Engineer: Which surface of the target does this binder cover? The target is a HigA family addiction module antidote protein from Parabacteroides, or possibly one domain of it.

Its sequence is: MGNLGYSFIPYHPGELLKEELECRKIKQKDFALKIGISTTLLNDILNAKRPVTAEFALLMEAALGINADLLVKMQARYTMQVARANEKNQTRWQKIREICASLL

The starting design is a 74-residue minibinder: SDEEEAREMLEEFLQLAAQSAERVREAKRRGTPEGEEAYIAFLSRYKHYSEHSPPSQQPAYRREARKMKRIYNQ

Backbone model:
Amino acid sequence: MGNLGYSFIPYHPGELLKEELECRKIKQKDFALKIGISTTLLNDILNAKRPVTAEFALLMEAALGINADLLVKMQARYTMQVARANEKNQTRWQKIREICASLL
Amino acid sequence: SDEEEAREMLEEFLQLAAQSAERVREAKRRGTPEGEEAYIAFLSRYKHYSEHSPPSQQPAYRREARKMKRIYNQ
């Protein structure tokens, strides 16, 4: 049950996490070192270049207390929103619809 | 004007944020999971409105995001 006006704006769970680290005044390099992951991996996720996996979400829950189920749900919603908005996907779906319409 | 349009956008955002807050509070009172949907929807609106807002209004948007975070995590 999303709100009609702006449920289409993608919000990657990494954005929530980045804002949380900033709010707690935790530097990304220090955090990555402390939890044992590469700074590049962490930065990529926080900047929406890589997905939040379930394992990463559980790591964030352990480290920051942020609900892992929320992060996973946000990632799934983001992935769908980006995919639906992608022009290459829309062209692909239209082609599939045309092909499958002939099978009816 | 640009200033009046920005003020109208902020007012619209605040109204929508209040609706999200009520849905989160209601979900918590009922012990149901619908609060997550309301919170995620709020975050999407927050991103959209704040990215189109003048710098002078950004503290107001951040204040609402912090308020919603507290409500959701309570």

Analyst: It covers a loop near the target's N-terminus and the neighbouring helices, a mix of hydrophobic and charged side chains, using its own second and third helices. Every structure and effect on binding here comes from computation, not measurement. Each design is compared with the best so far, the template.

Engineer: Gain, loss or no change from Leu43→Met?

Analyst: A predicted loss. The binder's Leu43, in helix 2, rests against the target's Tyr11 and Met74, and with methionine there is no reliable bound pose. Methionine is also hydrophobic, but its longer, more flexible chain may fit this spot less well. Leucine stays.

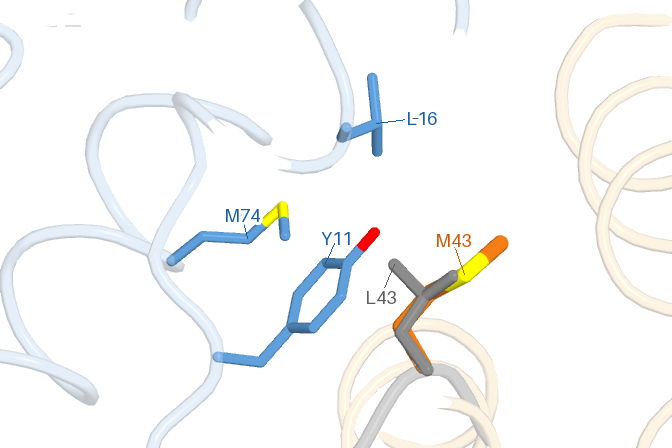
Leu43→Met with target Tyr11, Leu16 and Met74; close-ups show the old side chain in gray, the new in orange and target residues in blue. In every panel, a dashed line is a polar contact in that particular model; the text goes by what most predictions agree on, which may be fewer bonds.

Engineer: What is the expected binding outcome of Glu51→Lys?

Analyst: Probably unchanged binding. Neither residue holds a lasting contact with the target from this helix 2 position, which may be why reversing the charge matters little. The template stands.

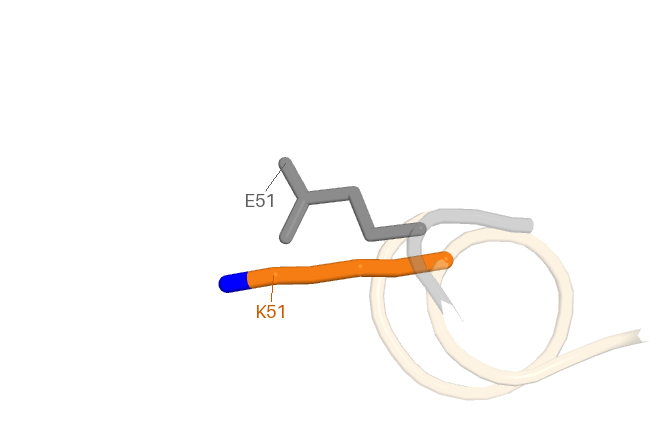
Glu51→Lys, with no target residue near enough to draw.

Engineer: Is Glu51→Gln likely to be harmful to binding?

Analyst: No, likely beneficial. Glutamine keeps roughly glutamate's shape without the charge, but it has no steady partner on the target either, so the contacts don't explain the gain. Gln51 enters the template.

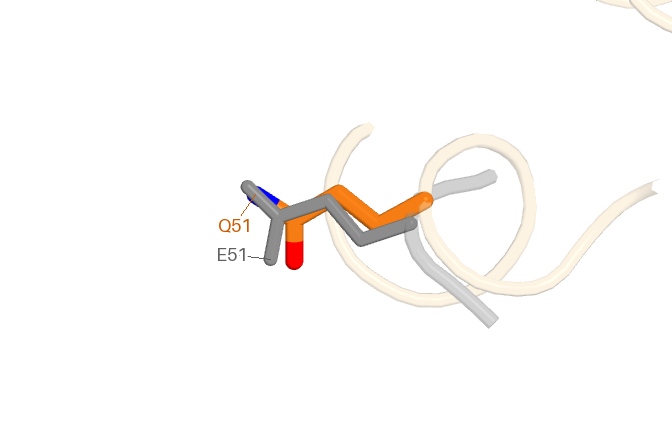
Glu51→Gln, with no target residue close enough to show.

Engineer: Does Leu43→Trp + Tyr49→Met compromise recognition of the target?

Analyst: Yes, recognition is predicted to suffer. In the template, Leu43 lies against target Tyr11 and Leu16, and Tyr49, further along helix 2, against target Tyr6. The edited binder cannot be placed with confidence. Tryptophan may be too bulky, or the ring at 49 may be missed; this pair can't tell us which. Neither edit is kept.

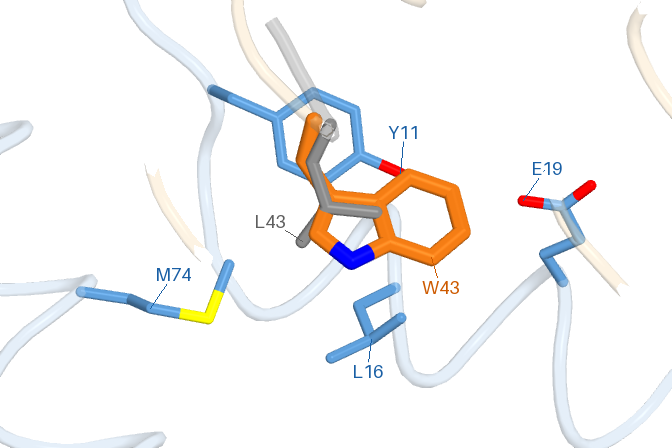
Leu43→Trp with target Tyr11, Leu16, Glu19 and Met74.

Engineer: Tell me whether Pro33→Asp + His48→Gly affects how the binder binds the target.

Analyst: It seems to: predicted binding improves. Position 33, in a binder loop, has no stable target contact before or after. In helix 2, His48 leans on target Tyr6 and Ile9, which glycine only grazes. Removing the ring may give the target's loop room to settle, though neither edit can be credited alone. Both are carried forward.

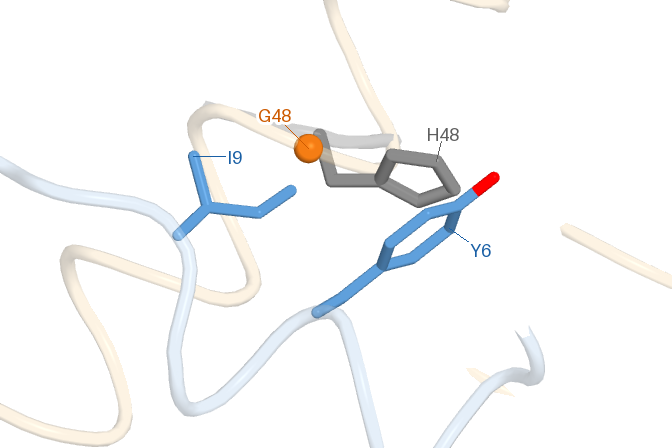
His48→Gly with target Tyr6 and Ile9.

Engineer: What happens to affinity for the target when Tyr72→Lys is introduced?

Analyst: Computed affinity falls. Tyr72, in helix 3, just brushes target Leu70, while lysine finds no steady partner. The binder also shifts: its Leu43 leaves target Leu16, and its Tyr46 loses both packing and a hydrogen bond with target Glu19. A charge may be unwelcome at this hydrophobic edge. Tyrosine stays.

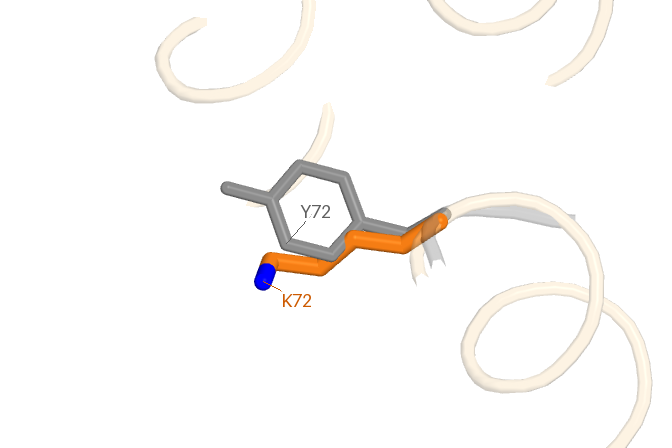
Tyr72→Lys, with the old binder laid onto the new pose and no target residue near enough to draw.

Engineer: Gain, loss or no change from Leu43→Phe + Lys69→Asn?

Analyst: A large predicted loss. The template's Leu43 nestles among target Tyr11, Leu16 and Met74, and its Lys69, in helix 3, forms a salt bridge with target Glu20. No dependable pose remains after the edits. A rigid ring could crowd the first site, and short, neutral asparagine cannot make that bridge. Both edits are dropped.

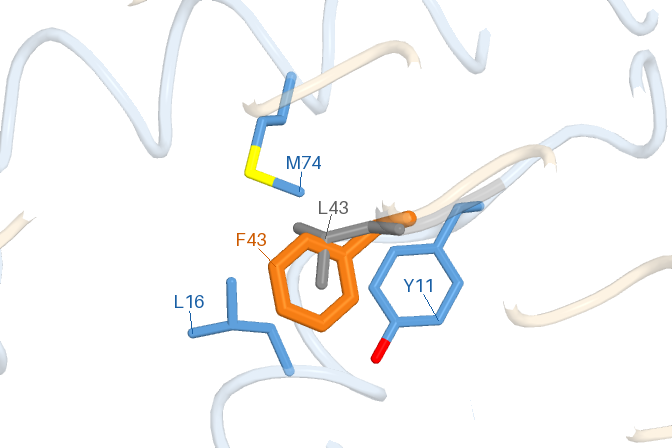
Leu43→Phe with target Tyr11, Leu16 and Met74.

Engineer: What is the expected binding outcome of Leu43→Ile?

Analyst: Probably much diminished binding. Leucine's fit against target Tyr11, Leu16 and Met74 gives way to an uncertain placement of the whole binder. Isoleucine has the same size but branches right beside the backbone, which suggests that this site needs a particular shape as well as hydrophobicity. The template keeps leucine.

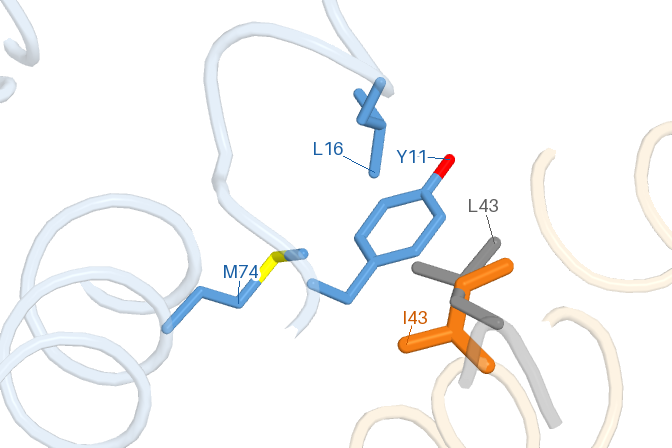
Leu43→Ile with target Tyr11, Leu16 and Met74.

Engineer: Is Tyr49→Ile likely to be harmful to binding?

Analyst: Yes, likely very harmful. Tyrosine lies against target Tyr6, whereas isoleucine meets target Ser7. The binder's Arg45 picks up target Phe8, but its Leu43 loses target Leu16, and its Tyr46 no longer packs or hydrogen-bonds with target Glu19. Trading a flat ring for a branched chain may alter how helix 2 sits. Tyr49 stays.

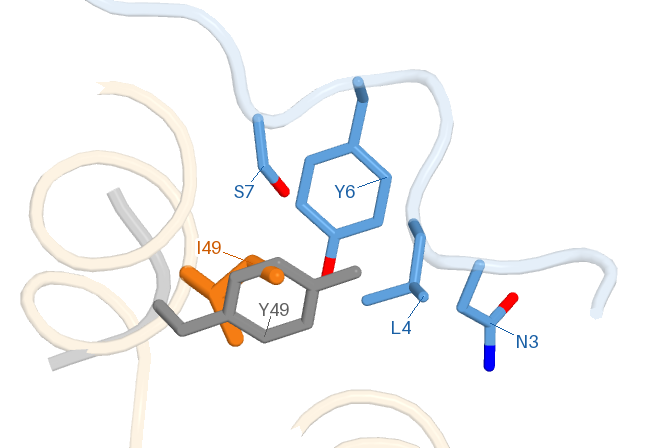
Tyr49→Ile with target Asn3, Leu4, Tyr6 and Ser7.

Engineer: Does Tyr72→Met compromise recognition of the target?

Analyst: No, predicted recognition is about the same. The light touch on target Leu70 goes, as does packing of binder Glu36 against target Lys73 and of binder Leu43 against target Leu16. The ring therefore looks dispensable, and lysine's charge is a likelier reason for the earlier loss here. The template is unchanged.

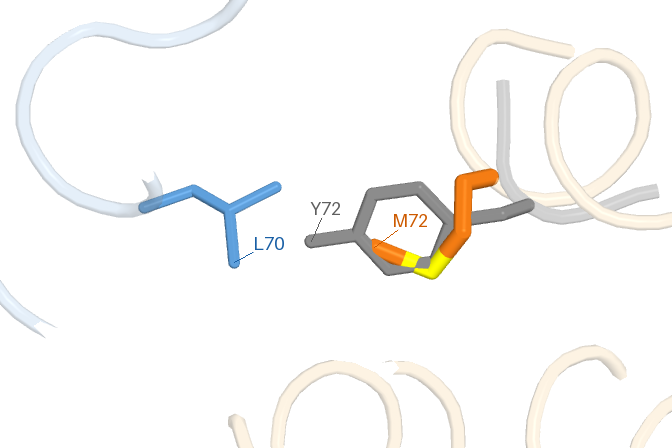
Tyr72→Met with target Leu70.

Engineer: Tell me whether Gly48→Leu affects how the binder binds the target.

Analyst: It seems to: modelled binding weakens sharply. Glycine skims target Tyr6 and Ile9, and with leucine no convincing pose emerges. Together with the gain in the design that removes histidine, this suggests that the target's loop leaves little room at 48. Glycine stays.

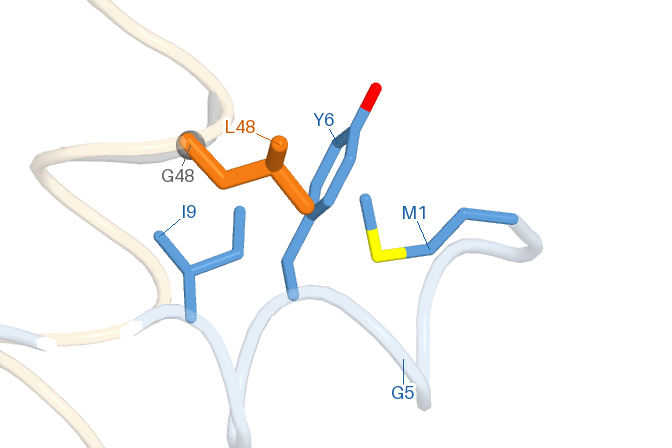
Gly48→Leu, with the variant laid onto the earlier design's pose beside target Met1, Gly5, Tyr6 and Ile9.

Engineer: What happens to affinity when Asn73→Leu is introduced into the binder?

Analyst: Predicted affinity rises. The asparagine, near the end of helix 3, has no lasting target contact, while leucine lightly touches target Ile66, a suitably hydrophobic neighbour. Binder Tyr39 now meets target Leu16, which binder Leu43 gives up. Binder Tyr46 trades its hydrogen bond and packing with target Glu19 for packing against target Tyr11, and binder Arg66 settles against that glutamate. The gain may owe something to this rearrangement. Leu73 joins the template.

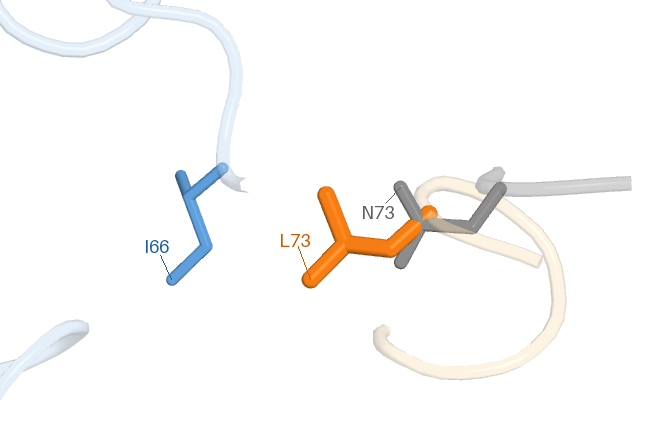
Asn73→Leu with target Ile66.

Engineer: Gain, loss or no change from Glu36→Val + Glu37→Ala + Tyr39→Leu + Leu43→Ile?

Analyst: A large predicted loss. Along the template's helix 2, Glu36 lies against target Leu70 and Lys73 and pairs with the lysine's charge, while Glu37 bridges to target Arg77. Binder Tyr39 and Leu43 cover target Leu16 and Tyr11, respectively. The new design has no trustworthy pose. Removing both acids could hurt, but isoleucine at 43 is very damaging alone in an earlier template and might suffice. None is kept.

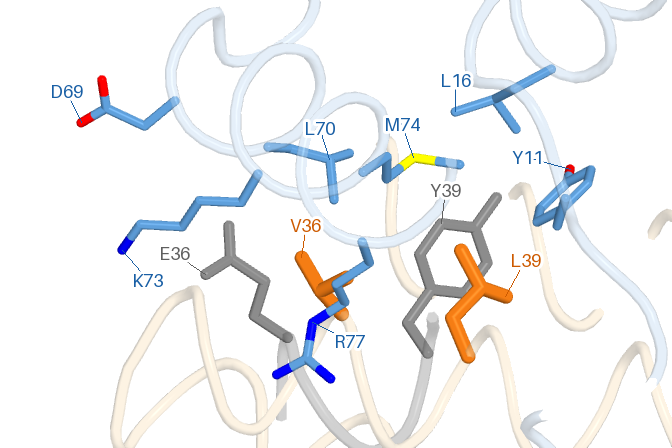
Glu36→Val + Tyr39→Leu with target residues including Leu16, Leu70, Lys73 and Arg77.

Engineer: What is the expected binding outcome of Ala41→Thr?

Analyst: Probably improved binding. Alanine makes no steady contact from this helix 2 position, but threonine just reaches target Phe8 and Arg77. Its methyl and hydroxyl groups plausibly suit a spot between an aromatic ring and a charged side chain. Thr41 is carried forward.

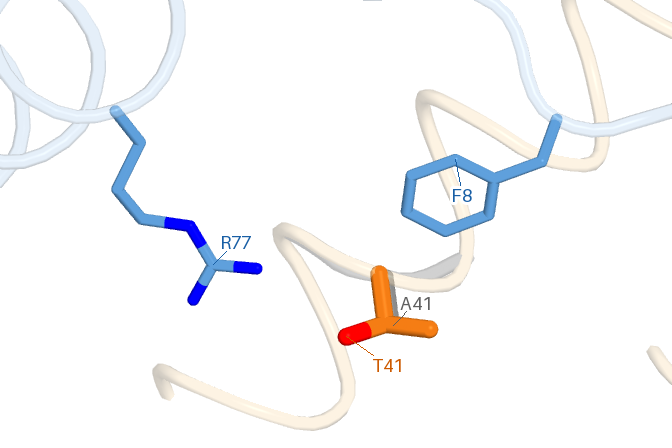
Ala41→Thr with target Phe8 and Arg77.

Engineer: Is Glu36→Asp + Leu43→Val + Lys47→Val + Tyr49→Leu likely to be harmful to binding?

Analyst: Yes, likely very harmful. The template's Lys47, in helix 2, runs along target Ile9, Tyr11 and Glu15, forming a salt bridge with that glutamate and a hydrogen bond to the backbone of target Pro10. Valine has neither the reach nor the charge for that. Binder Glu36, Leu43 and Tyr49 also engage the target, at Leu70 and Lys73, Tyr11, and Ser7 respectively. With all four changed there is no reliable pose, and the blame can't be divided. The template stands.

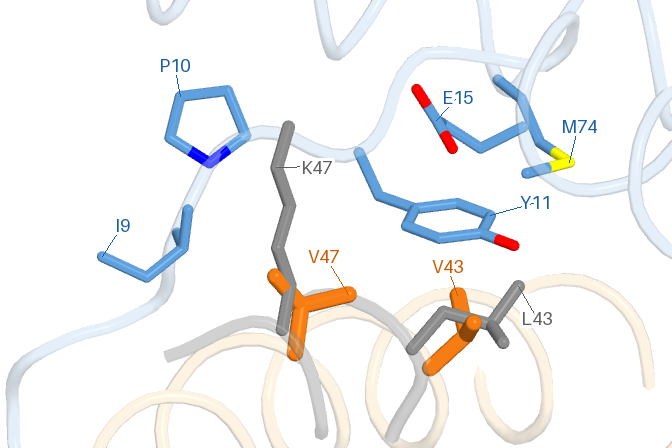
Lys47→Val + Leu43→Val with target Ile9, Pro10, Tyr11, Glu15 and Met74.

Engineer: Does Glu36→Asp alone compromise recognition of the target?

Analyst: No, modelled recognition is essentially unaffected. The shorter acid keeps the packing against target Leu70 and Lys73, and the salt bridge. Binder Asp33 also pairs with that lysine, and binder Tyr39 reaches target Leu70, without a net gain. The previous loss thus probably stems from the other edits. The template retains Glu36.

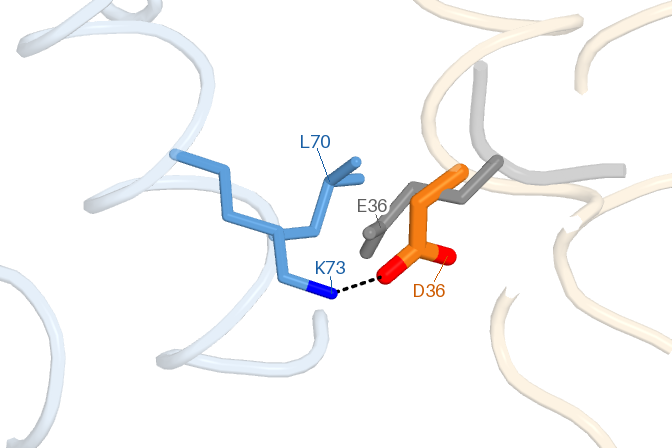
Glu36→Asp with target Leu70 and Lys73.

Engineer: Tell me whether Tyr39→Phe + Ser44→Gln + Arg45→Ala + Lys69→Thr affects how the binder binds the target.

Analyst: It seems to: predicted binding improves. Phe39 keeps the ring against target Leu16. Ser44 touches target Phe8 and hydrogen-bonds to the backbone of target Ile9, whereas the longer glutamine lies against Ile9 and hydrogen-bonds to target Gln81. Ala45 gives up arginine's contact with target Phe8.

In helix 3, Thr69 only grazes target Leu16 and Glu20, losing lysine's packing against Leu16 and its salt bridges to target Glu19 and Glu20. Other binder residues may compensate: Arg70 bridges to target Glu20, Thr41 settles against target Phe8, and Leu73 against target Ile66. All four edits enter the template, their separate contributions unknown.

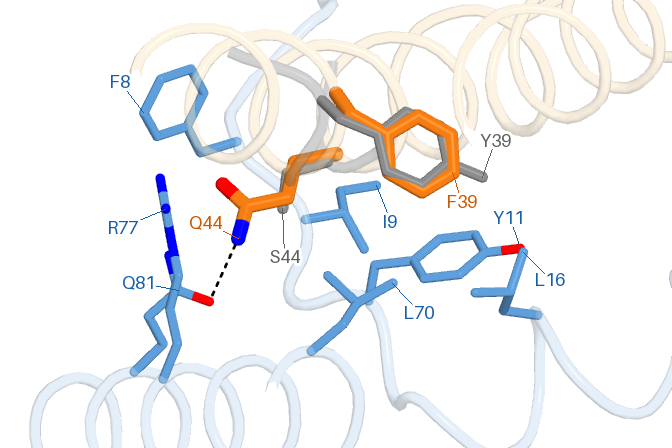
Ser44→Gln + Tyr39→Phe with target residues including Phe8, Ile9, Leu16 and Gln81.

Engineer: What happens to affinity when Ser20→Ala + Glu36→Asp + Glu37→Asp + His52→Arg is introduced?

Analyst: Computed affinity rises. Position 20, in helix 1, has no steady target contact either way. Asp36 and Asp37 preserve the salt bridges to target Lys73 and Arg77. In helix 2, His52 only brushes target Tyr6 and Ile9, while the longer arginine hydrogen-bonds to target Ser7. Binder Asp33 gains a bridge to target Lys73, binder Ile40 packs against that lysine, and binder Tyr49 against target Ser7. Both ends of the helix may be better anchored, though no single edit can take the credit. All are kept.

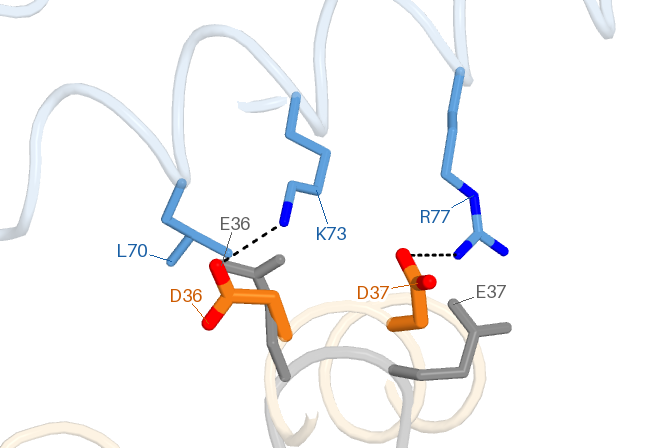
Glu36→Asp + Glu37→Asp with target Leu70, Lys73 and Arg77.

Engineer: Which design is best overall?

Analyst: That one, with predicted binding far better than the start's: SDEEEAREMLEEFLQLAAQAAERVREAKRRGTDEGDDAFITFLQAYKGYSQRSPPSQQPAYRREARKMTRIYLQ

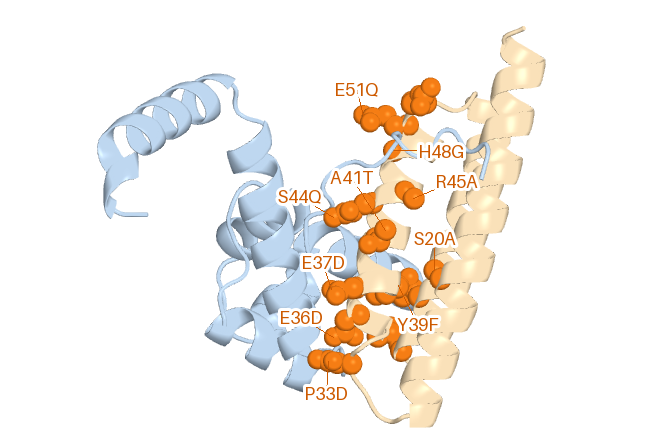
The whole final complex, with the target in pale blue, the binder in pale orange and side chains that differ from the start as orange spheres.

Engineer: What does this target want from a binder?

Analyst: The predictions favor a helix 2 with a hydrophobic centre: Phe39 against target Leu16 and Leu70, Ile40 against target Leu70 and Met74, and Leu43 against target Tyr11. Complementary charges surround it. Acids at binder positions 33, 36 and 37 face target Lys73 and Arg77, while binder Lys47 reaches target Glu15. Along the target's loop, the favored binder has polar Thr41, Gln44 and Arg52, a tiny Gly48 and an aromatic Tyr49. Helix 3 adds Arg62 and Arg66 opposite target Glu19, and a hydrophobic Leu73 beside target Ile66.

The predictions argue most consistently against replacing binder Leu43, since every design that does so fares worse, even with methionine or isoleucine alone. They also disfavor leucine's bulk at 48, isoleucine at 49 and lysine at 72. Whether any of these designs really binds is unknown.